Reading a nanobody interface on a Sphingomonas CAP domain protein, change by change

This site poses a mixed chemical problem. A binder here meets exposed tryptophan, proline and leucine side chains, which favor nonpolar partners. Scattered among them are acids, which favor positive charge or hydrogen bonding. Running between is a strand whose backbone is open to pairing. A good binder has to serve all three at once.

The target is a CAP domain-containing protein from Sphingomonas, and the binder is a nanobody. Every pose and every verdict in this talk was computed by a model from predicted interfaces; none was measured. Residues are numbered sequentially along each chain.

Target sequence: MLARSARDWARYLARTGKFEHSPDSPWWSGPEGENLWAGTVNYYQPEAMVGLWASEKRAYKAGVFPNNSRTGRVEDVGHYTQLIWEKTGAVGCALERGRNEDFLVCRYTQAGNVLGERPI

Starting nanobody: EVQLVESGGGLVQAGGSLRLSCAASGFTYSIDRMYWYRQAPGKEREWVAAISRGGTTKYADSVKGRFTISRDNSKNTVYLQMNSLKPEDTAVYYCNVETGVPSGFNLYYWGQGTQVTVSS

The predicted pose of the binder on its target:
Amino acid sequence: MLARSARDWARYLARTGKFEHSPDSPWWSGPEGENLWAGTVNYYQPEAMVGLWASEKRAYKAGVFPNNSRTGRVEDVGHYTQLIWEKTGAVGCALERGRNEDFLVCRYTQAGNVLGERPI
Amino acid sequence: EVQLVESGGGLVQAGGSLRLSCAASGFTYSIDRMYWYRQAPGKEREWVAAISRGGTTKYADSVKGRFTISRDNSKNTVYLQMNSLKPEDTAVYYCNVETGVPSGFNLYYWGQGTQVTVSS
Repeated sequence: MLARSARDWARYLARTGKFEHSPDSPWWSGPEGENLWAGTVNYYQPEAMVGLWASEKRAYKAGVFPNNSRTGRVEDVGHYTQLIWEKTGAVGCALERGRNEDFLVCRYTQAGNVLGERPI
Repeated sequence: EVQLVESGGGLVQAGGSLRLSCAASGFTYSIDRMYWYRQAPGKEREWVAAISRGGTTKYADSVKGRFTISRDNSKNTVYLQMNSLKPEDTAVYYCNVETGVPSGFNLYYWGQGTQVTVSS
């Protein structure tokens, strides 16, 4: 279910070339977490894409979200905090090819990155 | 600093109306979807309504035709017009706000809640 949702959005990104978050969520599932990645078409393997998100661990510090970055910027850790979010129980991902870029979309339930909560 | 402030709750007789507001301030990123939830004593928090950045609305079946969600993007404020109120609508009402970070992850914020009490 999450993988189909991720695929629909990744196809939109591939078709339009835009890099933007999904506007739609199912009413009943509540908010869904979303990690996006875009890069040169046919250059990166999916494992490398997820690895770039995971590499944000270098800047990560334990604490209450969004205060989880040694750099003071949530942008430096926000993909990683969703990856490790304890309450998140499910993930679905899709990779779609656009004209100039490949787009990876992963969607998560229960959504992470909630202000005032701890990732772990 | 980020704030979500709900207002407009109170005591009202059955059949009456209230209008809730949730004003969002201090956000670095543009606000995508906005939601209303409610929690009655002894029950789990439940979704009530949602509105997208573009104005698409969705409602829980229990409130369709009685409640109207709207938003004013210039004020970053979401509203819930509640008509034909019933005692079972008694709850703390919470707003929930989603933002997307341009680097490709999303964030969620909860308000503190406003009490609505509907007397018979």

In the starting pose, the third binding loop (CDR3) did most of the work. The binder's Gly104 and Asn106 paired backbone to backbone with the target's Leu36 and Glu34. Phe105 sat against the target's Glu75, Gly78 and His79, and Tyr108 lay over Pro31, Glu32, Ala111 and Val114. From CDR1, Arg33 reached the target's Ser22, Pro23 and Asp24. This was the first incumbent.

The first variant was K58Y/S103Y. Lys58, in CDR2, only grazed the target's Ser25, while Ser103, in CDR3, gave a backbone hydrogen bond to His79. The variant was far less likely to bind, by the model, and the incumbent stayed. The model could not settle the new side chains in a trustworthy position, so the contacts offer no explanation.

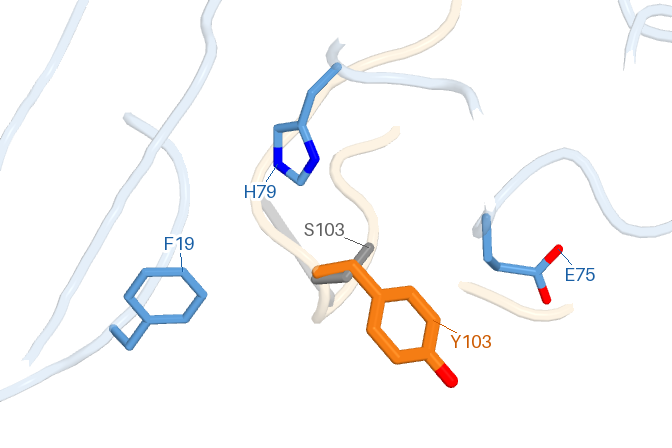
Close-up of S103Y near the target's Phe19, Glu75 and His79, with the old side chain gray, the new one orange and the target's residues blue. In every panel, a dashed line is a polar contact in that particular model; the discussion ignores those that don't recur across predictions.

Next came S103Y/N106K. Ser103 had the His79 bond just described. Asn106, further along CDR3, used its side chain to hydrogen-bond the backbone of the target's Glu32 and Glu34, and its own backbone bonded to Glu34 and Asn113. Predicted affinity fell sharply, and the incumbent stayed. No dependable pose emerged, but lysine, longer and charged, may not fit where the compact asparagine did.

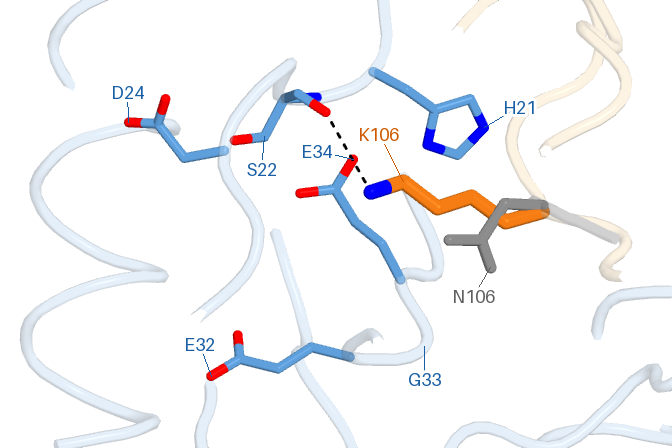
Close-up of N106K, with the target's His21, Ser22, Asp24, Glu32, Gly33 and Glu34.

The variant R33K/G100H paired CDR1 with CDR3. Arg33 hydrogen-bonded the backbone of the target's Ser22 and Pro23 and packed against Pro23 and Asp24; Gly100 only brushed His21. It was predicted to bind about as well as the incumbent, which was kept. Lys33 held the same backbone bonds, and His100 packed against His21, but Asn106 lost its side-chain bonds to the backbone of Glu32 and Glu34. Lysine probably substitutes well because it keeps the positive charge near Asp24.

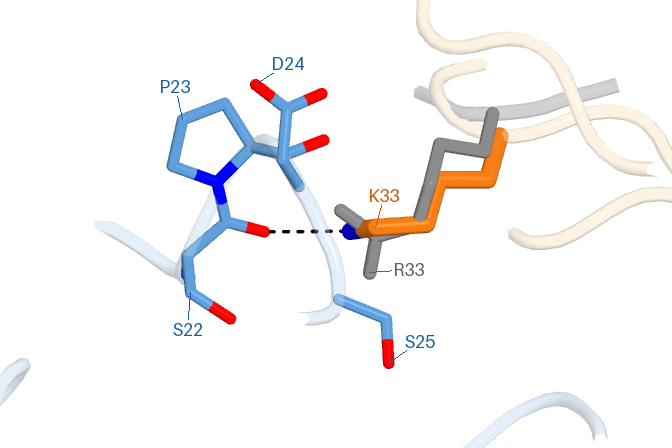
Close-up of R33K, with the target's Ser22, Pro23, Asp24 and Ser25.

Then G104D/Y108D, both in CDR3. Gly104 paired with the backbone of Leu36 and gave a backbone bond to His79. Tyr108 covered Pro31, Glu32, Ala111 and Val114, with backbone pairing to Asn113 and Leu115. The model predicted a severe loss, and the incumbent stayed. The new contacts could not be read with confidence. One likely reason is charge: two added acids near the target's Glu32 and other acids, one of them replacing a large aromatic ring.

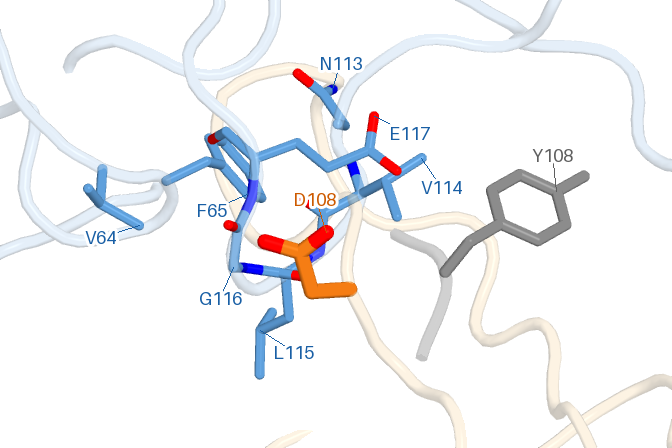
Close-up of Y108D, laid onto the earlier design's pose, with the target's Val64, Phe65, Asn113, Val114, Leu115, Gly116 and Glu117.

Y59K/S103N followed. Tyr59, in CDR2, had no lasting contact with the target, and Ser103 still had its backbone bond to His79. In silico, the variant and the incumbent came out level, so nothing was carried forward. Lys59 also found no lasting contact. Asn103 kept the His79 bond and added a side-chain hydrogen bond to the backbone of Glu75, an extra bond that brought no predicted gain.

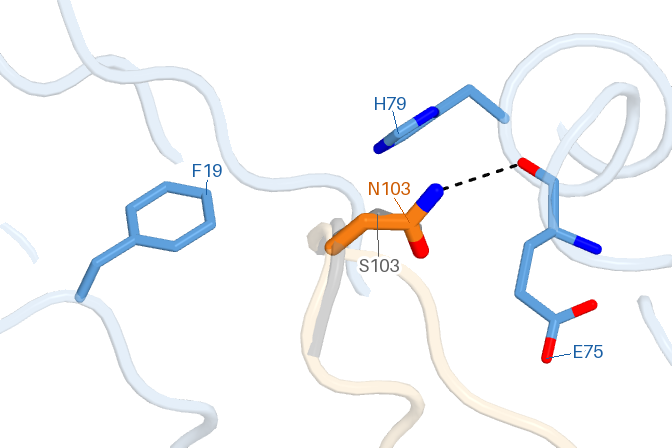
Close-up of S103N, with the target's Phe19, Glu75 and His79.

The variant G104V/Y109F returned to Gly104, with its bonds to Leu36 and His79, and added Tyr109, at the end of CDR3, which packed on Leu115. It was predicted to destabilize the complex strongly, and the incumbent stayed. The pose was too uncertain to interpret, though valine's added bulk may be a poor fit where glycine sat close to the strand.

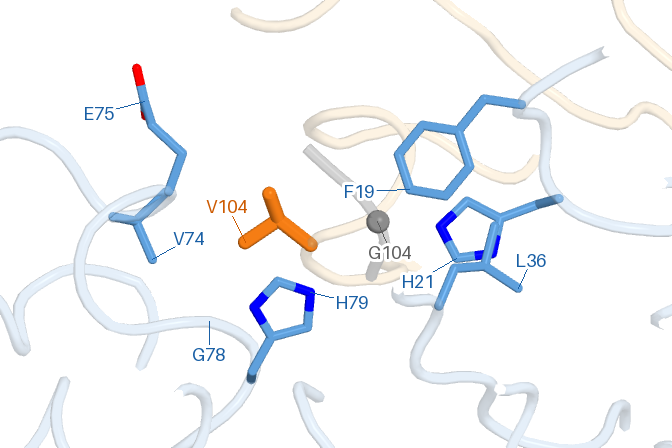
Close-up of G104V, with the target's Phe19, His21, Leu36, Val74, Glu75, Gly78 and His79.

P102A/G104A put a smaller side chain at that same glycine. Pro102 had only skimmed Phe19. The variant underperformed badly in silico, leaving the incumbent in place. Again the model gave no reliable placement. If Gly104 is responsible, even one methyl group may be too much there, but the paired change leaves that open.

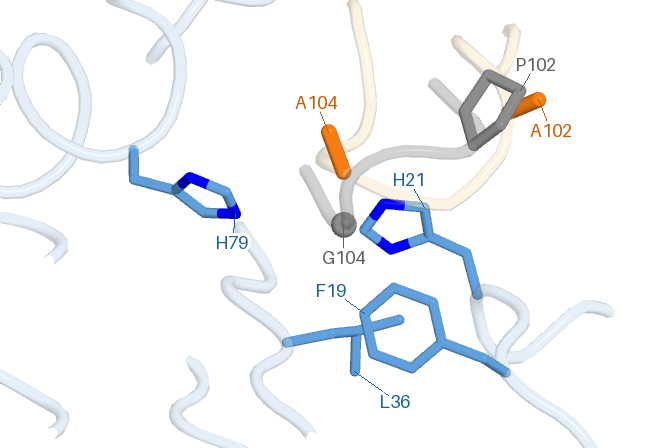
Close-up of P102A and G104A, with the target's Phe19, His21, Leu36 and His79.

F105I stood alone. Phe105, in the middle of CDR3, packed on Glu75, Gly78 and His79, and its backbone bonded to His21. Predicted affinity decreased greatly, and the incumbent stayed. No firm pose came back. Isoleucine is nonpolar too, so the loss of the flat aromatic ring is the likeliest reason.

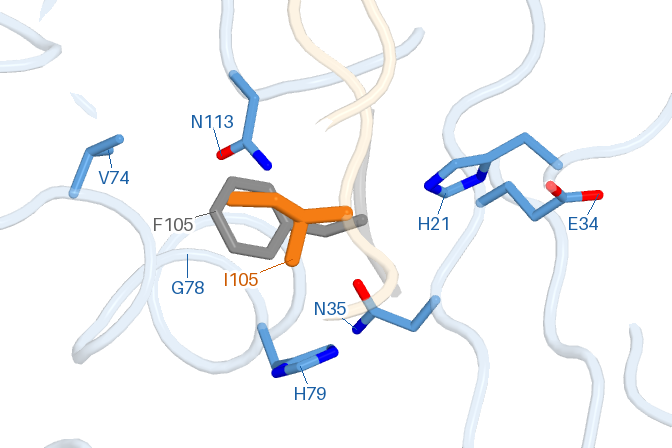
Close-up of F105I, with the target's His21, Glu34, Asn35, Val74, Gly78, His79 and Asn113.

S103Y was then taken by itself, against the same backbone bond to His79. It was less likely to bind, by the model, though the loss was smaller than when the change came with K58Y or N106K. The incumbent stayed. Tyr103 could not be placed confidently, so the contacts do not say why.

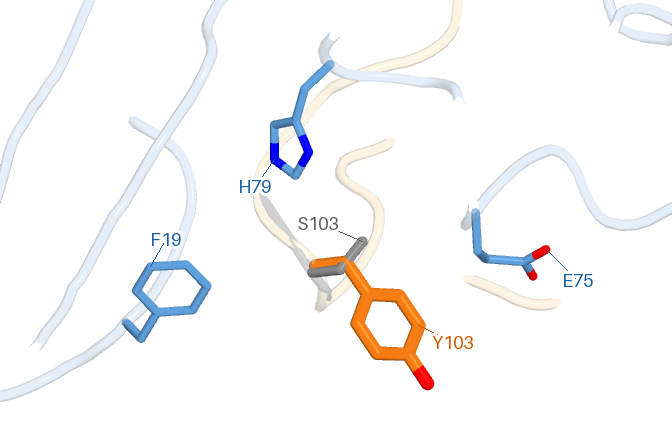
Close-up of S103Y alone, with the target's Phe19, Glu75 and His79.

K58Y/G100H/Y108F joined three changes. Lys58 and Gly100 made only slight contact, with Ser25 and His21. Tyr108 had its broad packing, its backbone pairing, and a side-chain hydrogen bond to the backbone of Glu32. This variant outperformed the incumbent in silico and replaced it, so all three changes were carried forward. Tyr58 now hydrogen-bonded and packed against Asp24, and His100 packed on His21. Phe108 gave up the Glu32 bond but kept its backbone pairing and most of its packing. A nonpolar ring plausibly suits Pro31 and Ala111, though no single change can claim the gain.

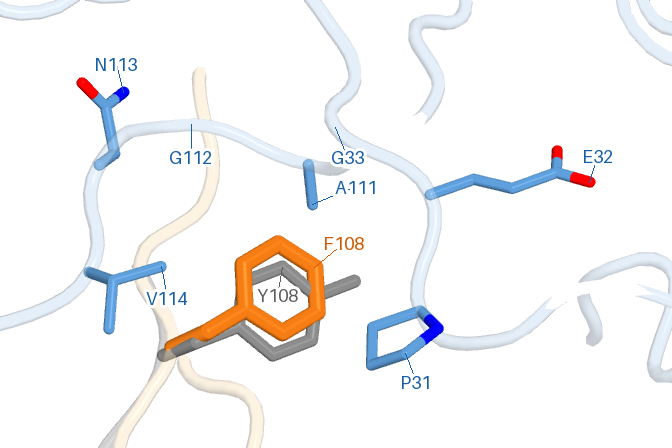
Close-up of Y108F, with the target's Pro31, Glu32, Gly33, Ala111, Gly112, Asn113 and Val114.

On that new background came Y58R/L107A. Tyr58 held Asp24, and Leu107, in CDR3, packed on Phe65 and Leu115. Predicted binding was essentially unchanged, and the incumbent stayed. Arg58 moved to Trp28, while Ala107 touched Phe65 and Asn113. Alanine is smaller but still nonpolar, which may be why the pair cost so little.

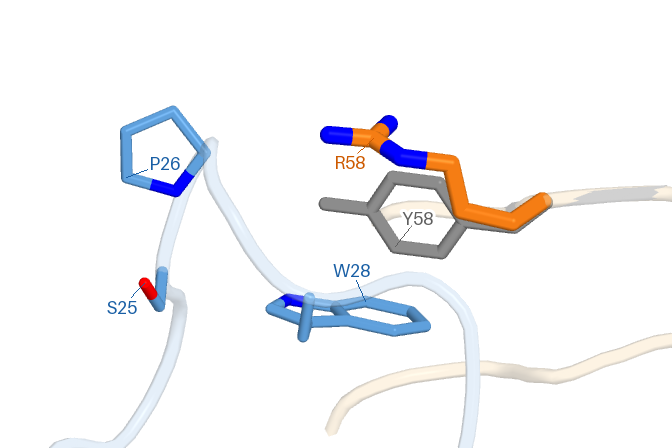
Close-up of Y58R, with the old binder laid onto the new pose and the target's Ser25, Pro26 and Trp28.

F105Y revisited the central ring, which by now also packed on Val74. A heavy predicted loss followed, and the incumbent stayed. This time the pose was readable: Tyr105 kept the backbone bond to His21 and most of its packing, and its side chain gained hydrogen bonds to the backbone of Val74 and Glu75. Those contacts do not explain the loss. The added polar hydroxyl may simply be unwelcome there.

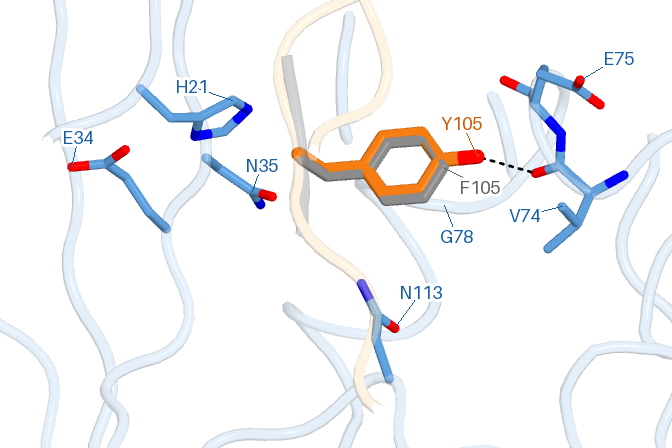
Close-up of F105Y, with the target's His21, Glu34, Asn35, Val74, Glu75, Gly78 and Asn113.

R33K/Y109S was next. Arg33 bonded to the backbone of Ser22 and Pro23, and Tyr109 packed on Leu115. The variant was predicted to stabilize the complex and became the incumbent, with both changes kept. Yet Lys33 only grazed Ser22, Pro23 and Asp24, and Ser109 hardly met Leu115. Leu107 did gain packing on Asn113, but the contacts as a whole do not account for the improvement.

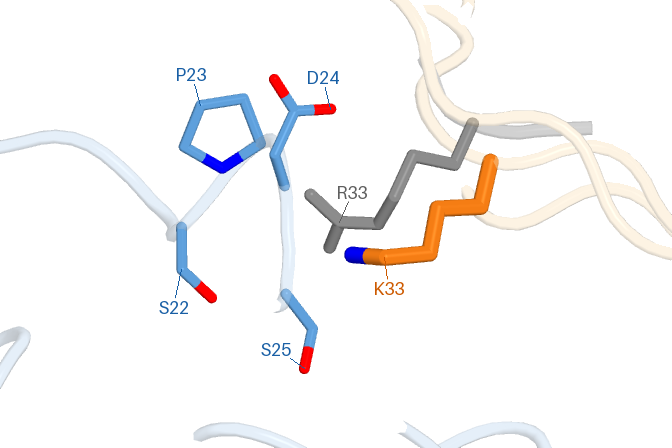
Close-up of R33K in the later background, with the target's Ser22, Pro23, Asp24 and Ser25.

N96F changed one residue at the start of CDR3, where Asn96 had no lasting contact with the target. The model predicted a gain, and Phe96 was carried forward. It packed on Pro31, and Lys33 picked up packing on Trp28. An aromatic, nonpolar side chain beside a proline is a sensible match, and here the change stood alone.

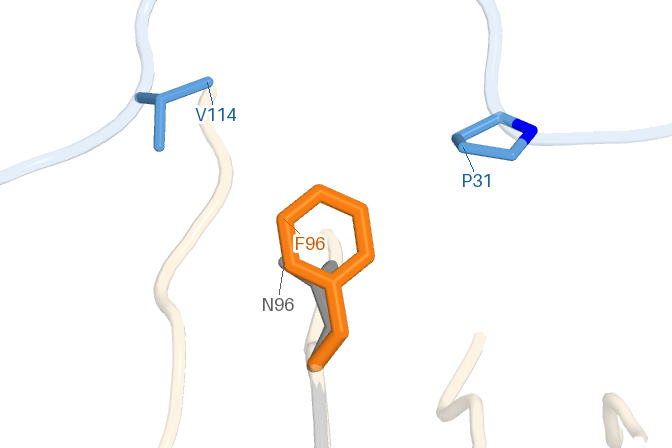
Close-up of N96F, with the target's Pro31 and Val114.

A50F/S52D altered CDR2. Ala50 packed on Trp28, and Ser52 hydrogen-bonded to Asp24. The outcome was a predicted tie, and the incumbent stayed. Phe50 packed on Trp27, whereas Asp52 put a negative charge close to Asp24. Added aromatic contact may have offset that repulsion, but the two were never separated.

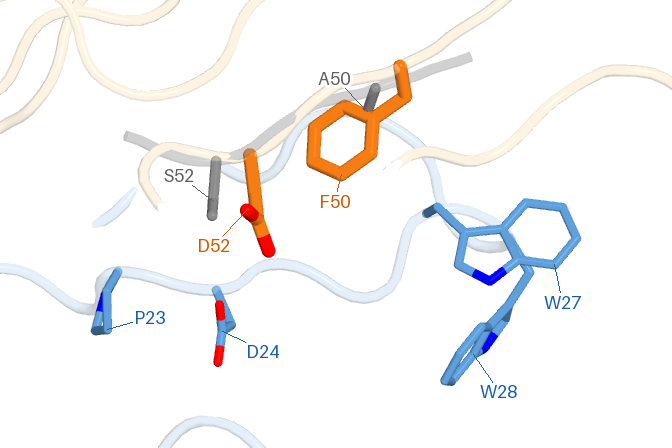
Close-up of A50F and S52D, with the target's Pro23, Asp24, Trp27 and Trp28.

V101S/S103Y brought back the tyrosine at 103. Val101 and Ser103 each gave a backbone hydrogen bond, to His21 and His79 respectively. Predicted affinity increased, and both changes joined the incumbent. Ser101 merely neared His21, while Tyr103 kept the His79 bond and packed on Glu75. The extra packing may help, but S103Y had lost in the starting background, so its value seems to depend on its surroundings. Which earlier change, or V101S itself, made the difference is unknown.

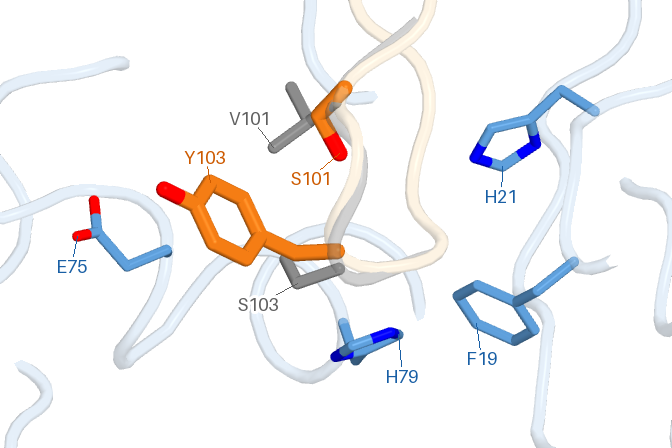
Close-up of V101S and S103Y, with the target's Phe19, His21, Glu75 and His79.

That variant was the overall best, and by the model it was far more likely to bind than the starting design. It carries R33K, K58Y, N96F, G100H, V101S, S103Y, Y108F and Y109S.

Final nanobody: EVQLVESGGGLVQAGGSLRLSCAASGFTYSIDKMYWYRQAPGKEREWVAAISRGGTTYYADSVKGRFTISRDNSKNTVYLQMNSLKPEDTAVYYCFVETHSPYGFNLFSWGQGTQVTVSS

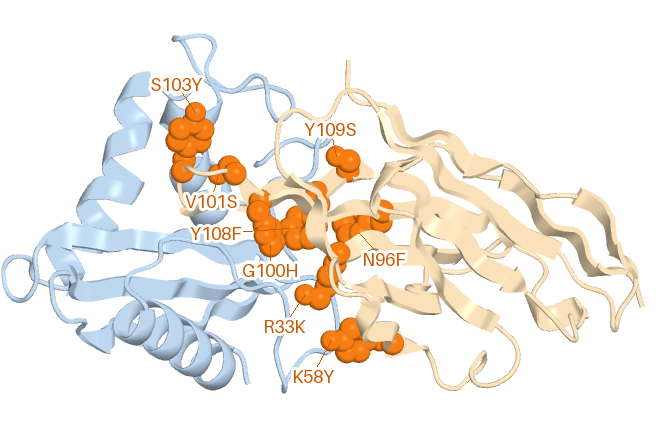
The whole final complex, target pale blue and binder pale orange, with the side chains that differ from the start as orange spheres.

What does this target want from a binder? The predictions favor a CDR3 that pairs with the strand and buries nonpolar rings beside it. Position 105 is the clearest case: phenylalanine was favored, and isoleucine and tyrosine each failed alone. Position 104 appears to need glycine, since aspartate, valine and alanine all came with large losses, though always alongside another change. At 106, compact, polar asparagine is the safer choice; lysine was seen only with S103Y, but that pair fared worse than S103Y alone.

Around Pro31, the predictions favor aromatic side chains: phenylalanine at 96, supported by a change made alone, and phenylalanine at 108, supported only in combination. Aspartate at 108 is best avoided, with the same caution. Near Asp24 and Trp28, lysine serves at 33, and tyrosine or arginine at 58. Position 107 seems to accept leucine or alanine. Tyrosine at 103 should be judged only in its full background. And a new hydrogen bond is no guarantee: those gained by Asn103 and Tyr105 brought no predicted improvement.